User: A minibinder covers a patch of helices and adjoining loops on a PIN domain-containing protein from Actinomycetes.

Target: MSEEMYLIDNNVLSHLSLAQRASEFFRTQCRLPSEVLHEAKGYPDTEVLKEVEYRTTASVLGHLRTVMATVPENDTALVNLYANKGSADPMLVACALDAMQETESLLFGPTCVIVSNDKAVRVKAAELGVESCTR

Starting binder: MSDHERRLRRLRELADRHDPELAALLRGLPPGVPVYIIRAQDEPDEPSIWYVLWFEGGRAHIYTSRVPN

In silico complex, binder last:
């Protein structure tokens, strides 16, 4: 059994229509990291979005530490991310790693795909073995 | 005030009461240093875990604190 779980960022979310966000597909197969939800508080359908939250847990924070350990000491891209409204980007990868670890212990767990139009996110995901695509 | 500034202000208040090491760390940061703050909670009735990240001298620094809400 193979279903895909899609973790999406704010940019992708902003290009989805209300109908798309209300769809069965979105409700069952898309997840939003808590930080994406935090940044999306101005949306008219906040209650729908809360239903697909991927919660920030201690396990997710452990994976965030792993993501940040791969950042070269002279690379300031992540600093710019949270200073400029892109603060959810490292959390997207962390949540994906958390989801993949959880499913590795299950015979029938879904695969996880990051959906992001941000090349820096997709490059980082690839470095850490996380599948990604654009939308 | 930005949502980031609200988070930082709240964290400083909690640290002053519950985590003196974090409080001292936050007071020692230069003004305007970008700080990435994430709150996690494994269960609704557990204290929050605060993940604090900043860059200084070209290095990433991470501090984790468990404080009451």
């Amino acid at each position: 059994m193979s279903e895909e779980m899609y973790l999406i960022d704010n940019n992708v979310l902003s290009h989805l229509s209300l109908a798309q966000r209300a769809s069965e597909f979105f409700r069952t197969q898309c997840r939003l990291p808590s930080e994406v939800l935090h940044e999306a508080k101005g949306y008219p359908d906040t209650e729908v979005l809360k239903e697909v939250e991927y919660r920030t847990t201690a396990s997710v924070l452990g994976h965030l530490r792993t993501v940040m350990a791969t950042v070269p000491e002279n690379d300031t891209a992540l600093v710019n991310l949270y200073a400029n409204k892109g603060s959810a980007d490292p959390m997207l990868v962390a949540c994906a790693l958390d989801a993949m670890q959880e499913t590795e212990s299950l015979l029938f767990g879904p695969t996880c795909v990051i959906v992001s139009n941000d090349k820096a996110v997709r490059v980082k995901a690839a470095e850490l073995g996380v599948e990604s695509c654009t939308r | 005030m930005s949502d980031h500034e609200r988070r930082l202000r709240r964290l400083r208040e909690l640290a002053d009461r519950h985590d003196p090491e974090l409080a001292a760390l936050l007071r020692g940061l230069p003004p305007g240093v970008p700080v990435y703050i994430i709150r996690a909670q494994d269960e609704p009735d557990e204290p929050s875990i605060w993940y604090v990240l900043w860059f200084e001298g070209g290095r990433a620094h991470i501090y984790t604190s468990r404080v009451p809400n």

How do they meet?

Expert: The binder's three strands lie across the target's nonpolar L61, L64, M68 and M91. A binder loop hydrogen-bonds to target R55, T56 and A58, while the binder's first helix reaches E35 and H38. All structures and shifts in binding described here are computed, not measured.

User: With the start as the baseline, what does the binder candidate R7V/R59L do?

Expert: R7 forms a salt bridge with target E35 and a hydrogen bond with H38, while R59 grazes target E73. Predicted binding is reduced. The candidate has no reliable placement, so contacts cannot show which change is responsible.

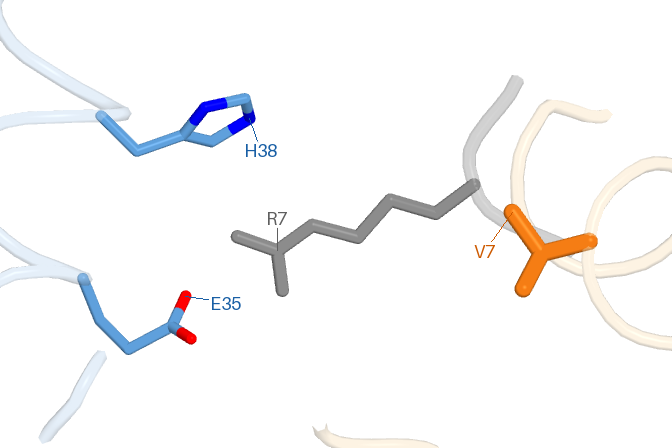
R7V beside target E35 and H38, with the old side chain gray, the new one orange and target residues blue. Each close-up shows one of several predicted models, with close polar atoms joined by dashes; the text follows the consensus of the predictions, so the two can differ.

User: And D42S/R59K?

Expert: D42 hydrogen-bonds to target R55 and the backbone of A58; R59 sits at the fringe. The pair is predicted to be harmful, and its pose is uncertain. Serine may replace aspartate poorly as a hydrogen-bond acceptor, though R59K could also matter.

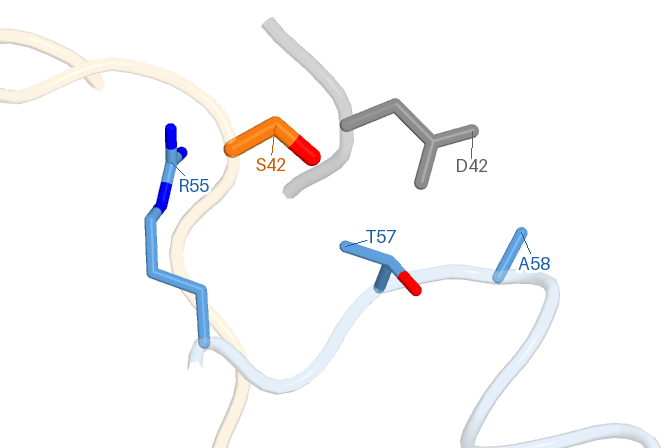
D42S with target R55, T57 and A58.

User: What about I49F/L53Y?

Expert: In the second strand, I49 rests against target A58 and L61, and L53 against M68. Predicted binding is essentially unchanged, so the baseline stays. F49 finds no lasting partner, while Y53 meets target L64 and M68; a loss and a gain may cancel.

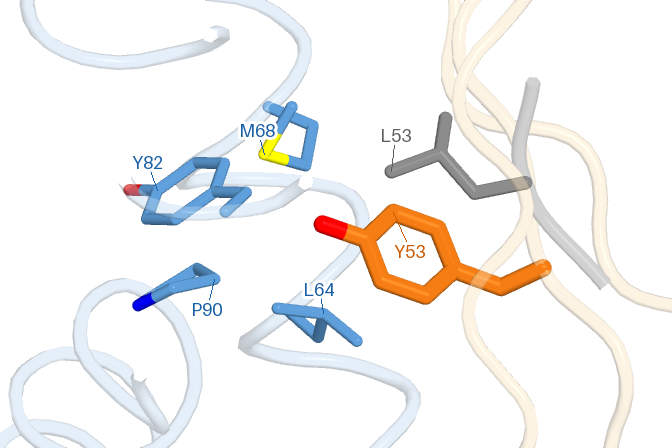
L53Y among target L64, M68, Y82 and P90.

User: What if R7D reverses the charge?

Expert: This removes the arginine that engages target E35 and H38. The change is predicted to be harmless, but offers no advantage and is not kept. D7 makes no stable contact, suggesting that the salt bridge is dispensable.

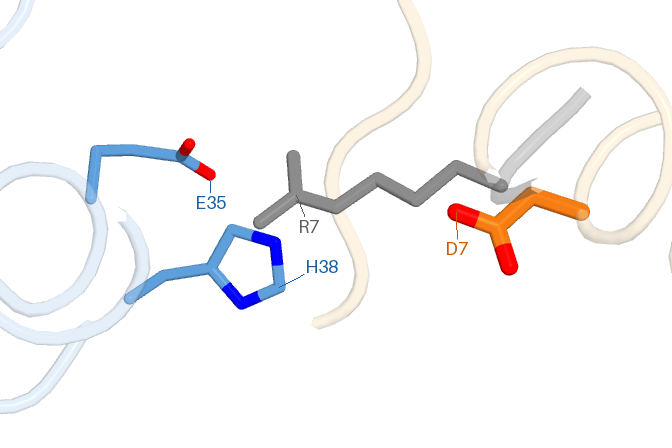
R7D near target E35 and H38.

User: How does A40L fare?

Expert: A40, in the first strand, nestles against target T56, T57 and L61. Leucine is inferior by the score. No dependable pose emerges, but the space may simply be too small for it.

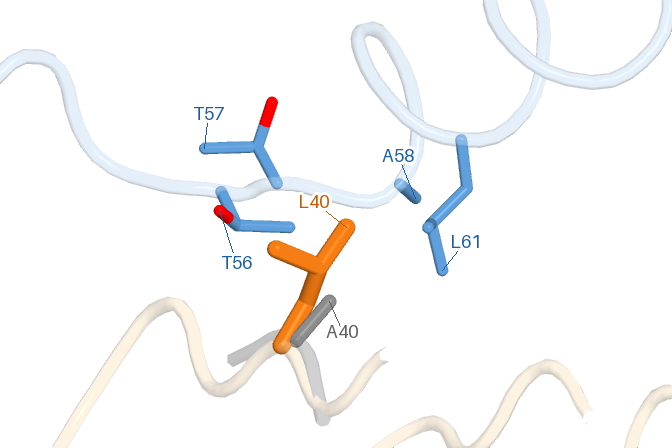
A40L laid onto the earlier design's pose, with target T56, T57, A58 and L61.

User: And V35G/Y51H?

Expert: Loop residue V35 brushes target Y82, and Y51 in the second strand covers L61 and L64. Predicted binding is reduced, with the placement unresolved. Histidine may be too polar for those leucines, or glycine may loosen the loop.

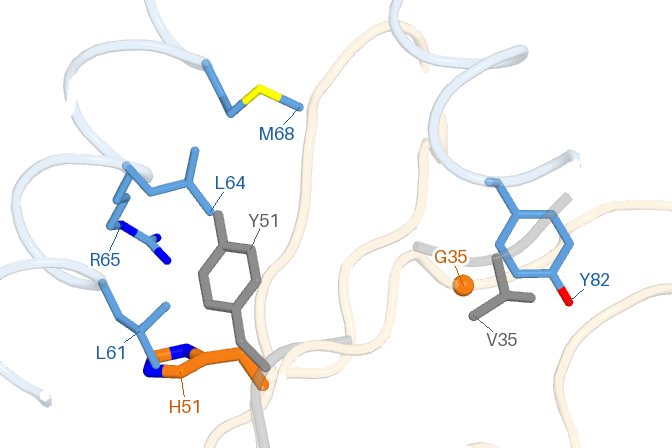
Y51H and V35G with target L61, L64 and Y82.

User: What does I49P do?

Expert: It replaces the isoleucine lying on target A58 and L61, and is predicted to be harmful. The new contacts are uncertain. Proline lacks a backbone amide hydrogen and probably disturbs the strand.

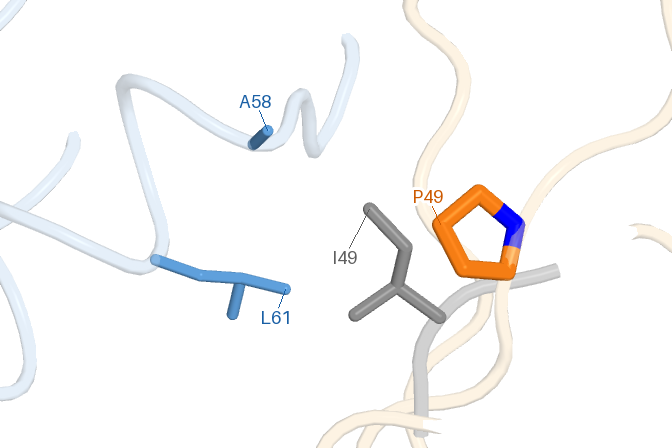
I49P beside target A58 and L61.

User: What about V33Q/I62Q?

Expert: Loop residue V33 has no regular partner, while I62 in the third strand leans on target R65. Predicted binding is greatly improved, and this becomes the baseline. Q33 stays free, Q62 only skims target R65, M68 and A69, and binder Y51 gains contact with R65. Glutamine may suit this partly polar edge, but such light contacts hardly explain the size of the gain.

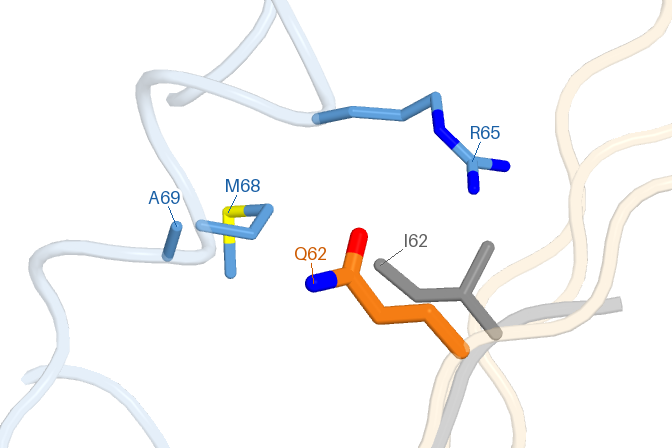
I62Q with target R65, M68 and A69.

User: How does Y36Q compare with that baseline?

Expert: Y36, in the first strand, now touches target L64, S87 and P90 and hydrogen-bonds to the S87 backbone. The modelled interface deteriorates. Q36 reaches only target Y82, probably leaving a largely nonpolar patch poorly covered.

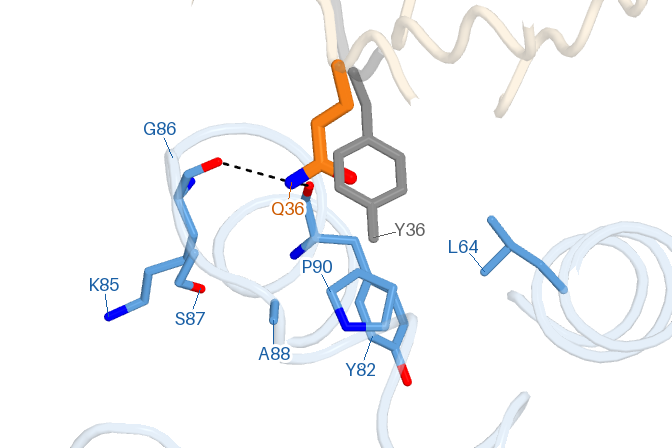
Y36Q among target L64, Y82, S87 and P90.

User: And Y36M?

Expert: It replaces the same tyrosine on target L64, S87 and P90. This candidate is superior by the score and is carried forward. M36 settles against target V79, L81 and S87, and binder G58 gains a backbone hydrogen bond with target E73. A flexible, nonpolar chain seems to fit here better than a ring or an amide.

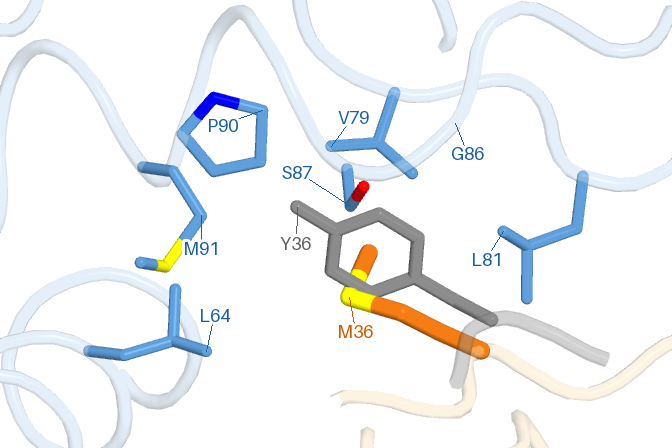
Y36M among target V79, L81, S87 and P90.

User: What happens with Q62L?

Expert: In the current baseline, Q62 lies against target R65 and hydrogen-bonds to its backbone. Predicted binding is sharply reduced. Leucine still touches R65, but its side chain cannot form that bond. As a lone change, this points to the glutamine's amide as important.

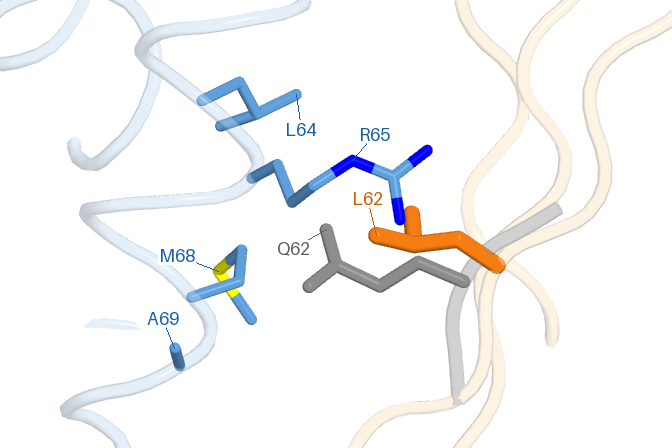
Q62L with target L64, R65, M68 and A69.

User: And Y51F?

Expert: Y51 lays its ring over target L61 and L64. Removing its hydroxyl leaves predicted binding about the same, and the baseline keeps tyrosine. F51 touches both leucines, so the ring probably does most of the work.

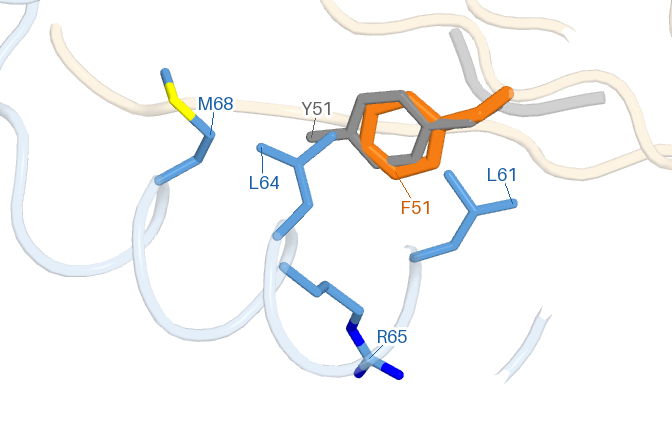
Y51F beside target L61, L64, R65 and M68.

User: How about L53A/V67L?

Expert: L53 contacts target M68, whereas V67 in the third strand has no consistent target partner. The modelled interface improves, and both changes join the baseline. A53 only grazes target M68 and L81, and L67 remains unengaged, but binder M36, Y51 and F55 gain contacts with target M68, R65 and V79, respectively. Alanine may let its neighbours settle closer, although its effect cannot be separated from that of V67L.

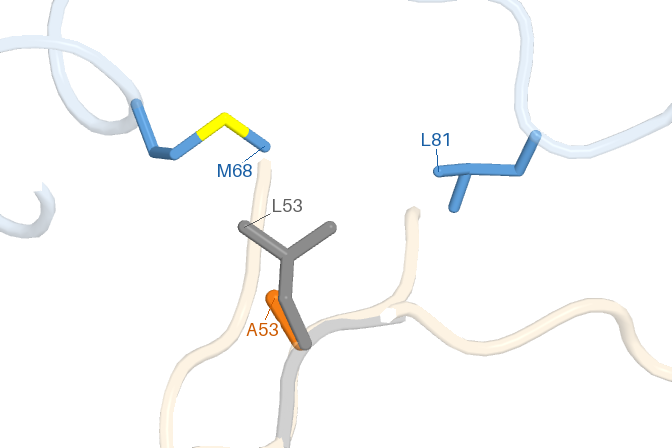
L53A near target M68 and L81.

User: What does I38T/G58R do?

Expert: I38, in the first strand, sits against target E35, L61 and M91; the loop backbone at G58 hydrogen-bonds with target E73. The candidate is inferior by the score. T38 hydrogen-bonds to E35 and keeps M91 but loses L61, while R58 touches E73 without the backbone bonds. Either loss could outweigh the new polar contact.

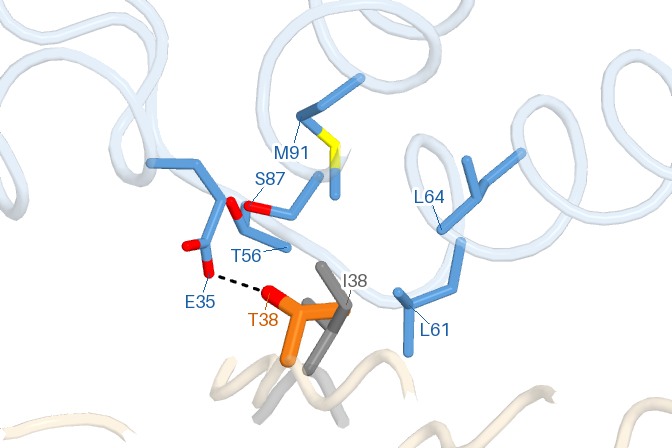
I38T with target E35, L61 and M91.

User: And F55E/Q62L?

Expert: F55, in the second strand, is surrounded by target V71, P72, E73, V79 and L81, and Q62 bonds to the target's R65 backbone. Together the changes are predicted to be very harmful, and no trustworthy pose results. Q62L is already costly alone; a charge in the mostly nonpolar site around binder position 55 may add to the penalty.

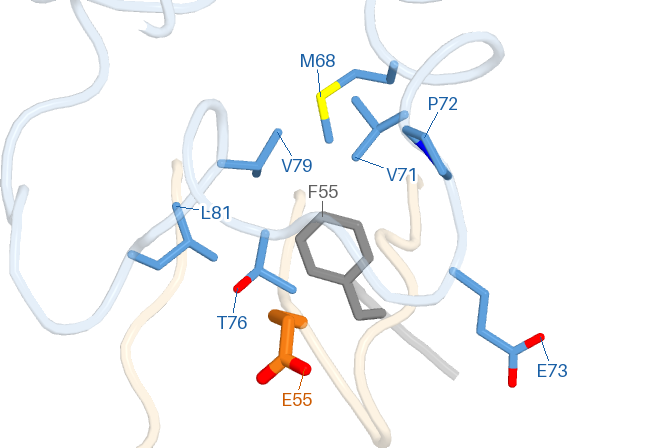
F55E among target V71, P72, E73, V79 and L81.

User: What about D3E/F55R?

Expert: D3, in the first helix, hydrogen-bonds to target H38, and F55 fills the target loop from V71 to L81. Predicted binding is reduced. E3 touches H38 and forms a salt bridge with target K41, but the binder's new arginine meets only target N74, and binder G58 loses its bonds to E73. Losing the ring's packing is the likelier cause, though it is not isolated.

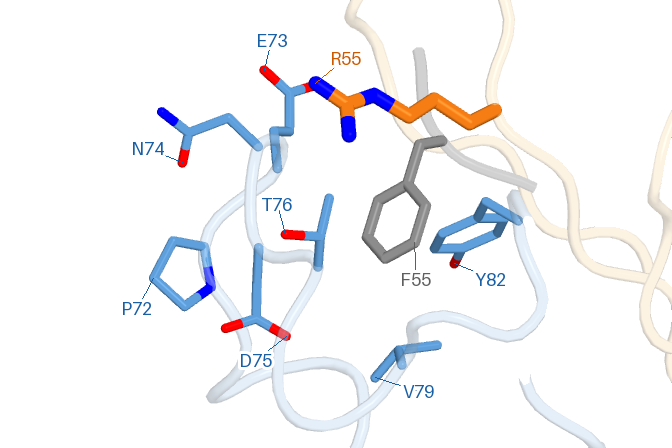
F55R with target P72, E73, N74 and V79.

User: How does Q41D/Y51I fare?

Expert: The loop backbone at Q41 hydrogen-bonds with target R55 and T56, while Y51 spans target L61, L64 and R65. The modelled interface deteriorates severely. D41 disengages, neighbouring D42 loses its bond to target R55, and I51 retains only L61. Both the lost loop bonds and the smaller nonpolar footprint may contribute.

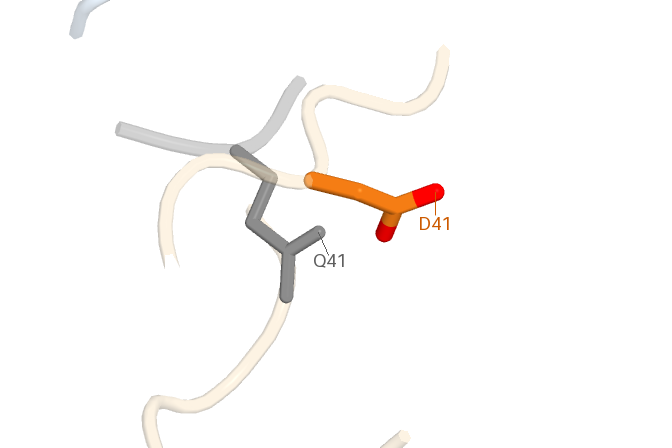
Q41D, with the old binder laid onto the new pose.

User: And A60V/Q62I?

Expert: Both lie in the third strand, A60 against target M68 and Q62 bonded to the R65 backbone. The candidate is far inferior by the score. V60 and I62 keep those neighbours, but the hydrogen bond disappears, binder I38 loses target L61, and binder F55 loses V71 and V79. This fits a preference for glutamine at 62, and valine's extra bulk may also shift the sheet.

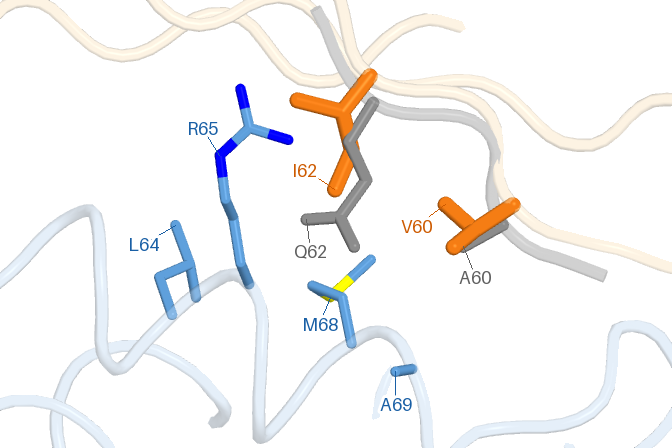
Q62I and A60V with target L64, R65, M68 and A69.

User: What happens with R39Y/F55H?

Expert: R39, in the first strand, brushes target T56, while F55 contacts the target loop that includes V71, V79 and L81. The pair is predicted to be harmful. Y39 only skims target T56 and L61. H55 hydrogen-bonds to the target backbone at E73 and D75 and touches T76 and V79, while binder P34 and M36 lose target L81. The new bonds may not repay the lost nonpolar packing, though R39Y could share the blame.

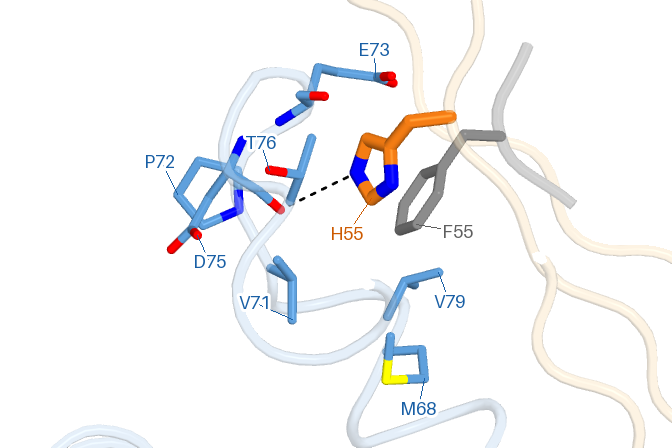
F55H with target E73, D75, T76 and V79.

User: Which candidate ranks highest overall, and what does this target want?

Expert: The best carries V33Q/Y36M/L53A/I62Q/V67L. Its predicted binding is greatly improved over the start, and its interface is modelled with confidence.

Final binder: MSDHERRLRRLRELADRHDPELAALLRGLPPGQPVMIIRAQDEPDEPSIWYVAWFEGGRAHQYTSRLPN

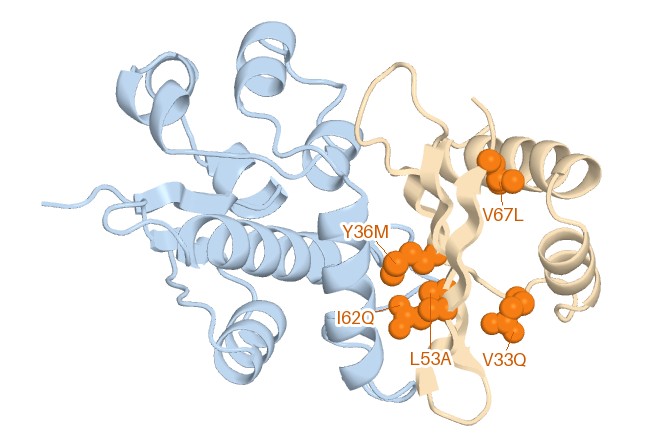
The final complex, with the target pale blue, the binder pale orange and side chains that differ from the start as orange spheres.

The predictions favor a nonpolar sheet face with side chains of well-matched size. On the binder, that means flexible M36 against target M68 and L81, I38 and I49 around target L61, a small residue at 40, tyrosine or phenylalanine at 51, and F55 in the loop containing target V71 and V79. Alanines at binder positions 53 and 60 also fit, though that evidence comes from paired changes.

Around this face, the predictions favor hydrogen bonds to the target's backbone: from binder Q62 to R65, the best-supported case, and from binder Q41, D42 and G58 to T56, A58 and E73. The salt bridge from binder R7 appears optional.

They argue against leucine at 40 or 62, proline at 49 and glutamine at 36. Paired changes also warn, less conclusively, against isoleucine at 62 and polar or charged replacements at 38 and 55.